Tuning an antibody Fv against a Bacteroidota IPExxxVDY family protein

The starting design is an antibody Fv, made of a heavy chain (HC) and a light chain (LC), modelled against an IPExxxVDY family protein from Bacteroidota. Every structure here is a model, and every verdict on binding is a computed prediction, not a measurement.

Target sequence: MLITGLVSPLPAYRIAWRLNKTLSIRLVRKDDIQLQDKEAVASFPMFSCRQPITHTVYYLIGNRSEGSIYCTSLKMVDYIFLLKGTYYNDRPEDHRNIFRSLEEIQAVIPVAASSIKQKDLFQF

Starting design: VH: QVQLQQPGAELVKPGASVKVSCKASGYDLTSDNIYWVKQRPGQGLEWIGRILFYSGSTNYNQKFKGKATLTVDKSSSTAYMQLSSLTSEDSAVYYCAIVDDNLYGTMDYWGQGTSVTVSS VL: DIVMTQSQKFMSTSVGDRVSVTCKASQNVRGFLAWYQQKPGQSPKALIYSADNRLSGVPDRFTGSGSGTDFTLTISNVQSEDLAEYFCQQGLNIPFTFGAGTKLELK

The two are predicted to dock like this:
Amino acid sequence: MLITGLVSPLPAYRIAWRLNKTLSIRLVRKDDIQLQDKEAVASFPMFSCRQPITHTVYYLIGNRSEGSIYCTSLKMVDYIFLLKGTYYNDRPEDHRNIFRSLEEIQAVIPVAASSIKQKDLFQF
Amino acid sequence: QVQLQQPGAELVKPGASVKVSCKASGYDLTSDNIYWVKQRPGQGLEWIGRILFYSGSTNYNQKFKGKATLTVDKSSSTAYMQLSSLTSEDSAVYYCAIVDDNLYGTMDYWGQGTSVTVSS
Amino acid sequence: DIVMTQSQKFMSTSVGDRVSVTCKASQNVRGFLAWYQQKPGQSPKALIYSADNRLSGVPDRFTGSGSGTDFTLTISNVQSEDLAEYFCQQGLNIPFTFGAGTKLELK
Repeated sequence: MLITGLVSPLPAYRIAWRLNKTLSIRLVRKDDIQLQDKEAVASFPMFSCRQPITHTVYYLIGNRSEGSIYCTSLKMVDYIFLLKGTYYNDRPEDHRNIFRSLEEIQAVIPVAASSIKQKDLFQF
Repeated sequence: QVQLQQPGAELVKPGASVKVSCKASGYDLTSDNIYWVKQRPGQGLEWIGRILFYSGSTNYNQKFKGKATLTVDKSSSTAYMQLSSLTSEDSAVYYCAIVDDNLYGTMDYWGQGTSVTVSS
Repeated sequence: DIVMTQSQKFMSTSVGDRVSVTCKASQNVRGFLAWYQQKPGQSPKALIYSADNRLSGVPDRFTGSGSGTDFTLTISNVQSEDLAEYFCQQGLNIPFTFGAGTKLELK
């Protein structure tokens, strides 16, 4: 899977809309991802869509919710863009270069899956 | 060794245009933004805009829209900034800089600066 | 635009002293704060990114701290080569903006 961090001040629905237009995909809001944060459960927005032709599933995950952080290795990141599938494994920069051109995106962070200490984060 | 090479000085007349080059060596710019910064004597630094080297896509500080035009030439690993309709307010040192994505908007490599002087 | 304020334009110090350069953002920039050093006739040099991370090759006497709106660059054991101008910069929102600078001078 390919992981990219996005920094943006905009709300999740605005980022999802922009990515849908730019990538010609159809991210749709799904049930929030729940994560145990000490004694409380934190909820993080998630959008996804399936691209059957490339056998790829796209995810956009809110990394910050009411003081909680989903992926603590990426505390400066607002959104996690996640690809599940193998089609893009040898072209990781294709989407990232598009994101770098967007005014709404202040920074684009390539992330190696092996660098994520929280191994269960992306098991959905 | 990363190096960003800029011309040292440009002397130009009011109303003219100038094109400042920024040539990279020792570095693959493909996935990087090139940032441009203005510094006037006794005044702070102003961010002009950025250009993604791969696509030529630009984002400008609104203050510099219509004044500055950013372009790239992939074959020569060179970024350009053109300043149009020059006035004395455009006399400054202009820097190009590279921003690594992992540094969250921090400019870690700077050109030497180009001193643009607008005089009649 | 986010206004970055460095309230001290000049600071006088002696070699071996500890000095702190401050920077205040007009709104919460979280940790998206860089510090630069500029010596006369030179381009700026990045010292600190993400508020508290030194770039490679920056001496460990330079320490960044703060978050949100209030940030500090601390120079412990000031050396003569540290006499320069220091700028903060926010990297959260376009346009990226800089403080007006603080010049560190020898007493």

Numbering runs sequentially along each chain and follows no antibody scheme. Binder residues are marked HC or LC; unmarked residues belong to the target.

HC S31 and the second HC loop lie against the helix carrying N97, R100 and S101, while HC D101 forms a salt bridge with R100. HC Y104 and LC F32 cover a hydrophobic patch around V7 and M76. LC R30 pairs with D78, and LC I94 meets Q106. Each step mutates the template, the best design so far, beginning with this one.

1. The mutations are L to M at HC position 52, Y to D at HC position 104 and L to F at LC position 92. HC L52 rests against N97, R100 and S101, HC Y104 covers V7, M76 and I109, and LC L92 grazes V7 and Q106. Predicted affinity is far lower. No reliable pose emerges; a charged aspartate on the hydrophobic patch is a plausible cause.

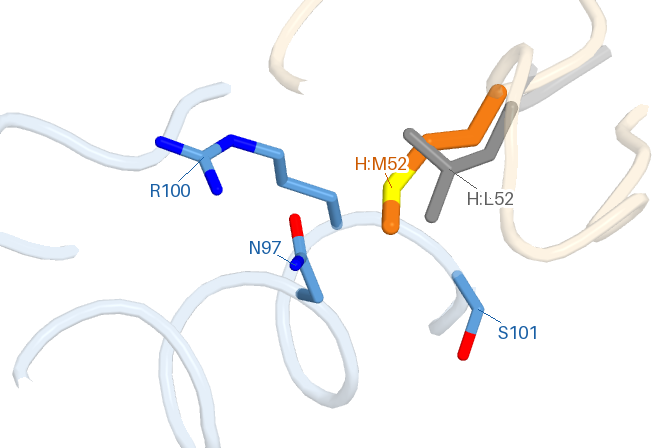
L to M at HC position 52, overlaid on the template's pose, with the old side chain gray, the new one orange and target N97, R100 and S101 blue. Only one of the repeated predictions is pictured each time, with dashes for its possible hydrogen bonds; the text goes by what most predictions agree on, which may be fewer bonds.

2. This step changes Y to H at HC position 54, S to Q at HC position 57 and N to L at HC position 102. HC Y54 contacts N97, HC S57 hydrogen-bonds to the S101 backbone, and HC N102 brushes I109 and P110. The modelled interaction gets weaker. The new contacts are uncertain, though the longer glutamine may crowd the helix.

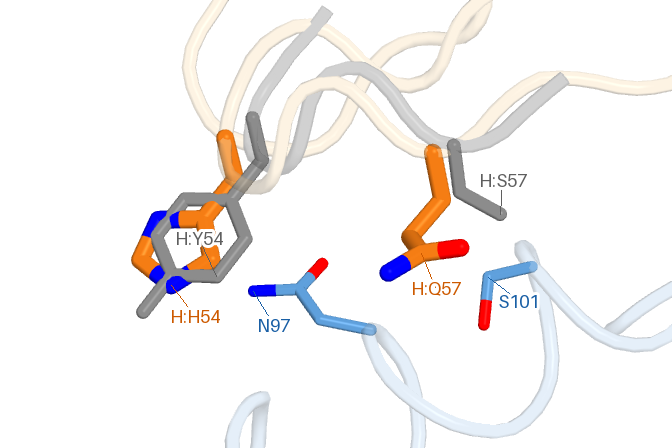
HC mutations S to Q at position 57 and Y to H at position 54, with N97 and S101.

3. Next come S to N at HC position 31 and N to R at LC position 93. HC S31 hydrogen-bonds to N97 and the R100 backbone, while LC N93 only skims P9 and Q106. Predicted affinity is far higher, and this becomes the template. HC N31 keeps those bonds and also packs against E93 and N97, and LC R93 settles on P9. Elsewhere, HC N59 gains a hydrogen bond to the S101 backbone as HC L52 loses touch with S101. The longer side chains probably fill spare room, though their separate contributions are unknown.

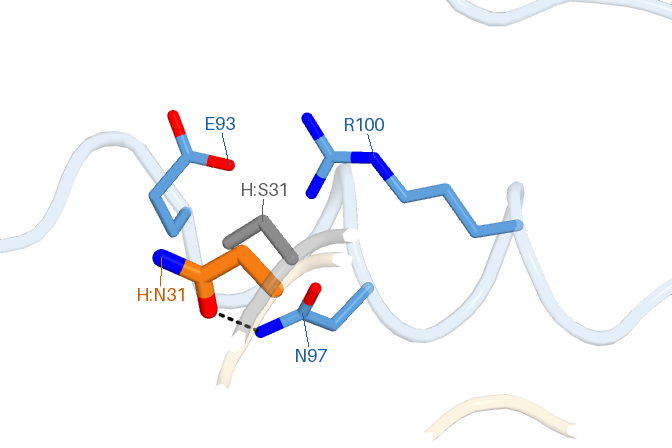
S to N at HC position 31, with E93, N97 and R100.

4. The step combines N to D at HC position 59, G to Y at LC position 31 and S to R at LC position 50. HC N59 bonds to the S101 backbone and lies against E103; LC G31 and LC S50 graze M76. The modelled interaction gets much weaker, leaving no dependable pose. Aspartate may repel E103, and the bulky additions may not fit beside M76.

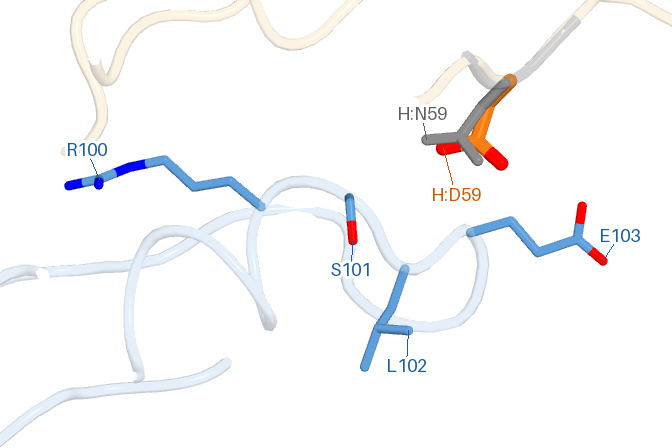
N to D at HC position 59, overlaid on the template's pose, with R100, S101, L102 and E103.

5. The LC takes R to G at position 30, G to I at position 91 and F to M at position 96. LC R30 pairs with D78, bonds to the M76 backbone and lies against the like-charged R64; the other two lightly touch Q106. Predicted affinity is much lower. The model cannot place this variant confidently, perhaps because glycine cannot supply the salt bridge.

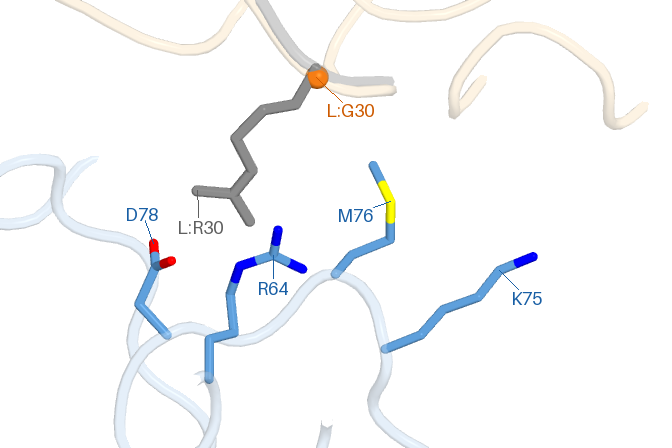
R to G at LC position 30, overlaid on the template's pose, with R64, K75, M76 and D78.

6. Here the mutations are Y to I at HC position 104, F to V at LC position 32 and L to N at LC position 92. Both aromatics cover V7 and M76, HC Y104 also reaches I109, and LC L92 skims P9 and Q106. The result is a far weaker modelled interaction, with an uncertain pose. Smaller, branched side chains probably cover the patch less well than rings.

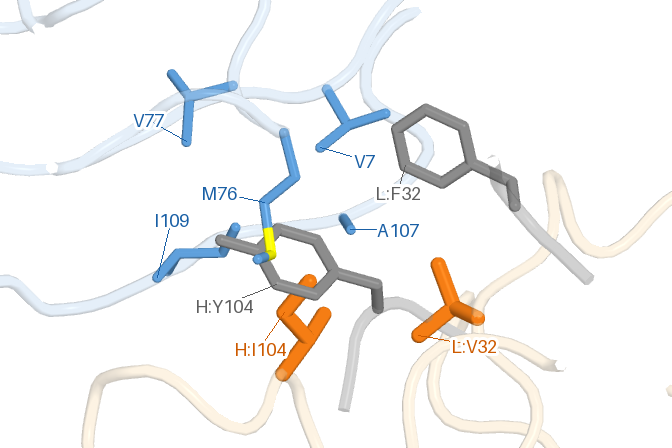
Y to I at HC position 104 and F to V at LC position 32, with V7, M76 and I109.

7. The LC receives A to T at position 51 and F to T at position 96. LC A51 has no lasting target contact, and LC F96 just reaches Q106. Predicted affinity is far lower, and no trustworthy pose results. Such sparse contacts do not explain the drop; LC F96 may support the loops where the chains meet.

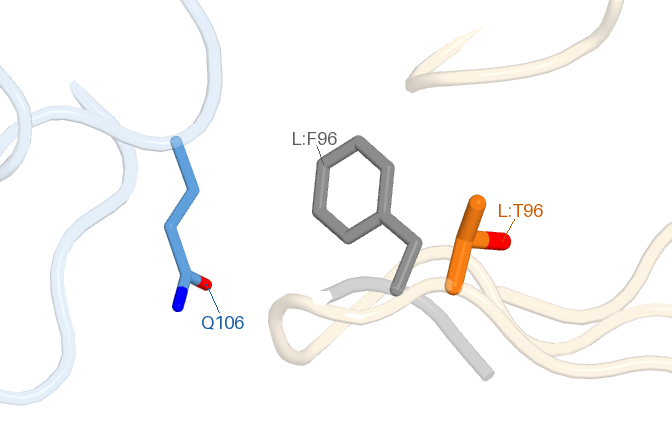
F to T at LC position 96, with Q106.

8. A to T at LC position 51 now accompanies S to N at HC position 55 and I to R at LC position 94. Of the old residues, only LC I94 steadily engages the target, through packing and a backbone hydrogen bond with Q106. The modelled interaction gets stronger, and all three mutations enter the template. HC N55 adds a hydrogen bond to S101, a possible source of the gain, and LC R94 preserves the Q106 contacts. Backbone bonds also shift: HC R50 trades L102 and I105 for R100, which HC N33 releases. LC T51 stays off the target, and its tolerance here points toward LC position 96 as the trouble in step 7.

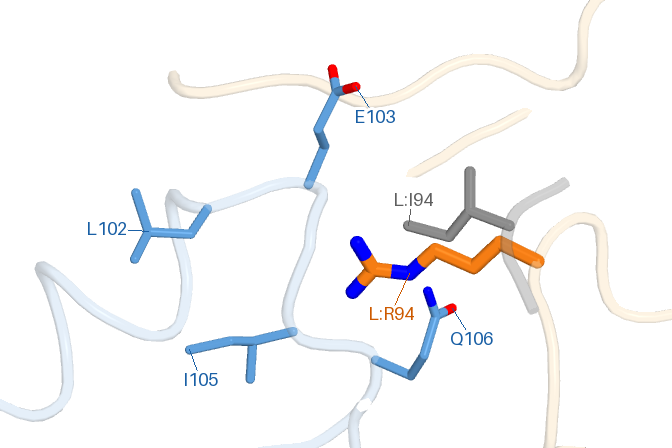
I to R at LC position 94, with L102, E103, I105 and Q106.

9. This step pairs R to S at HC position 50 with R to G at LC position 30. HC R50 bonds to the R100 backbone, and LC R30 engages D78, M76 and R64. Predicted affinity ends up much lower. The pose is unresolved, but the short replacements probably cannot reach the arginines' polar partners.

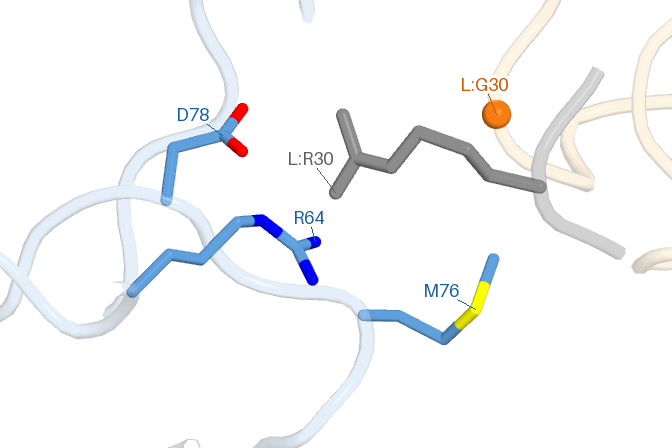
R to G at LC position 30, with R64, M76 and D78.

10. The LC mutations are F to Y at position 32, R to K at position 93 and F to V at position 96. LC F32 covers V7 and M76, LC R93 rests on P9, and LC F96 grazes Q106. The modelled interaction gets weaker. LC Y32 adds hydrogen bonds to R64, D78 and the M76 backbone, but LC K93 leaves P9, LC V96 makes no steady contact, and HC D101 slips off P110. Lost packing may outweigh the new bonds.

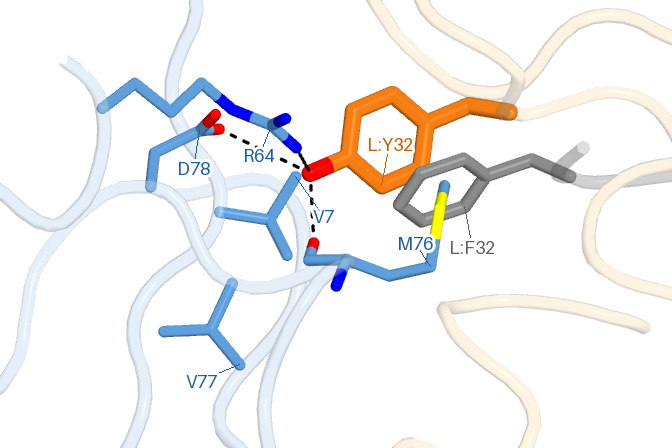
F to Y at LC position 32, with V7, R64, M76 and D78.

11. L to H at HC position 52 comes with G to W at LC position 31. HC L52 lies against R100, and LC G31 skims M76. Far lower predicted affinity follows, without a reliable pose. Tryptophan may be too large for a glycine site, or histidine may pack poorly against R100.

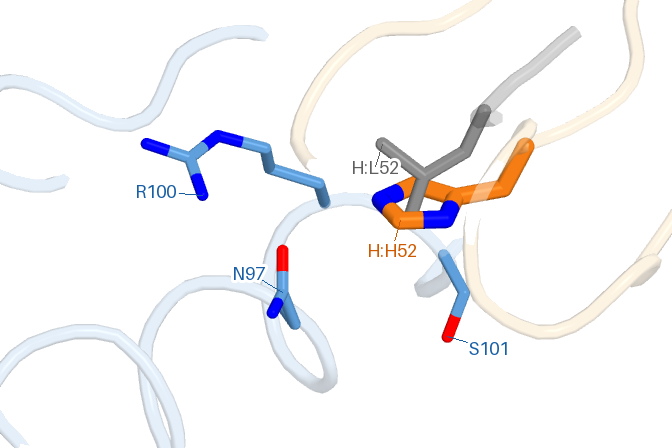
L to H at HC position 52, with N97, R100 and S101.

12. The HC takes N to Y at position 31 and D to L at position 101. HC N31 touches E93 and bonds to N97; HC D101 pairs with R100 and contacts V108 and P110. The modelled interaction gets much weaker. The new geometry is uncertain, but leucine cannot form the salt bridge, and tyrosine may crowd the helix.

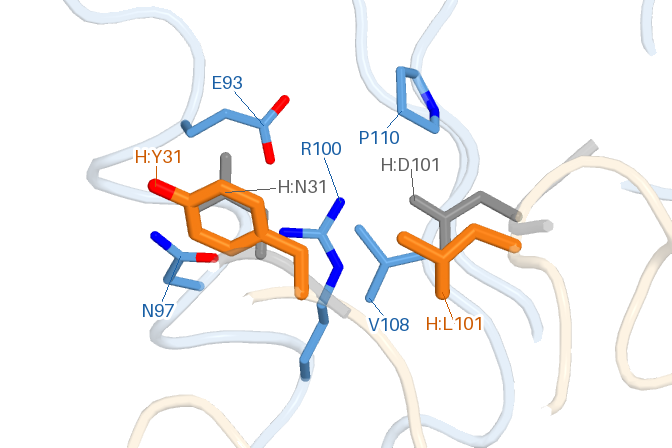
HC mutations D to L at position 101 and N to Y at position 31, with E93, N97, R100, V108 and P110.

13. The HC mutations are S to P at position 57 and D to E at position 101. HC S57 touches S101 and bonds to its backbone, while HC D101 pairs with R100. Predicted affinity is essentially unchanged, so the template stays. HC P57 keeps the packing without the hydrogen bond, and HC E101 retains the salt bridge while also packing against R100. Either acid seems acceptable, although the two mutations could offset each other.

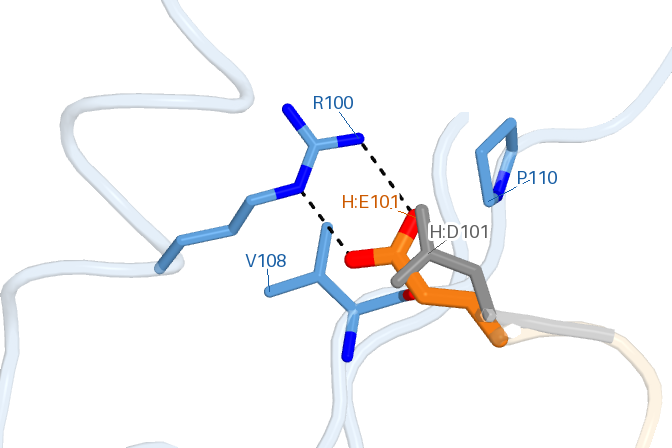
D to E at HC position 101, with R100, V108 and P110.

14. Y to F at HC position 104 is paired with F to W at LC position 32. In the template, HC Y104 covers M76 and I109, and LC F32 covers V7 and M76. The modelled interaction gets weaker. Both rings keep their partners, and LC W32 adds contact with A107 and a bond to the M76 backbone, but LC R94 loses its backbone bond with Q106. The larger ring may displace that neighbouring loop, though the contacts give no clear explanation.

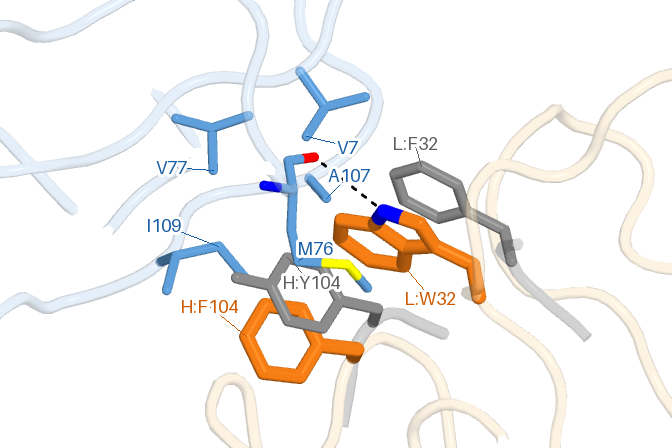
F to W at LC position 32 and Y to F at HC position 104, with V7, M76, A107 and I109.

15. The HC receives L to N at position 52, D to Q at position 101 and Y to M at position 104. HC L52 and HC D101 both engage R100, and HC Y104 covers M76 and I109. Predicted affinity is far lower. HC N52 shifts to S101, HC Q101 offers R100 a hydrogen bond in place of the salt bridge, and HC M104 keeps the tyrosine's partners. Losing the charge pair probably contributes, as may lost packing by HC N31 on E93 and HC Y54 on N97.

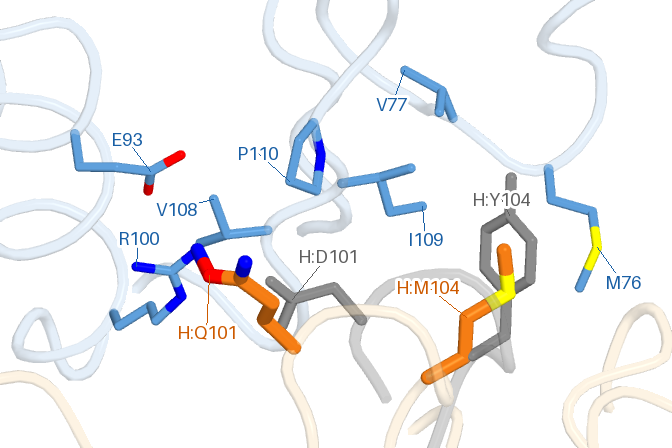
HC mutations D to Q at position 101 and Y to M at position 104, with M76, R100, I109 and P110.

The best design is the template from step 8, whose predicted affinity is far higher than the starting design's. It carries HC N31 and LC R93 from step 3, plus HC N55, LC T51 and LC R94.

Final design: VH: QVQLQQPGAELVKPGASVKVSCKASGYDLTNDNIYWVKQRPGQGLEWIGRILFYNGSTNYNQKFKGKATLTVDKSSSTAYMQLSSLTSEDSAVYYCAIVDDNLYGTMDYWGQGTSVTVSS VL: DIVMTQSQKFMSTSVGDRVSVTCKASQNVRGFLAWYQQKPGQSPKALIYSTDNRLSGVPDRFTGSGSGTDFTLTISNVQSEDLAEYFCQQGLRRPFTFGAGTKLELK

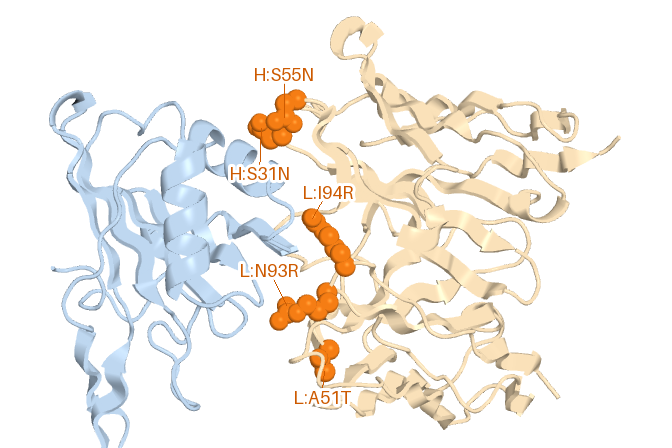
The final complex, with the target pale blue, the binder pale orange and side chains that differ from the start as orange spheres.

Because mutations come in groups, the preferences of single positions are inferences. The predictions favor an acid at HC position 101 facing R100, arginine at LC position 30 facing D78, and HC Y104 and LC F32 over the hydrophobic patch around M76. Along the helix, they favor asparagines at HC positions 31 and 55 for hydrogen bonding, with HC R50, HC L52 and HC Y54 retained. Long arginines at LC positions 93 and 94 suit P9 and Q106.

The predictions disfavor removing either salt bridge, shrinking or charging the aromatic pair, adding bulk at LC position 31, and replacing LC F96 despite its slight contact. Larger, hydrogen-bonding rings at LC position 32 also appear only in variants with lower predicted affinity, so extra contacts alone are a poor guide.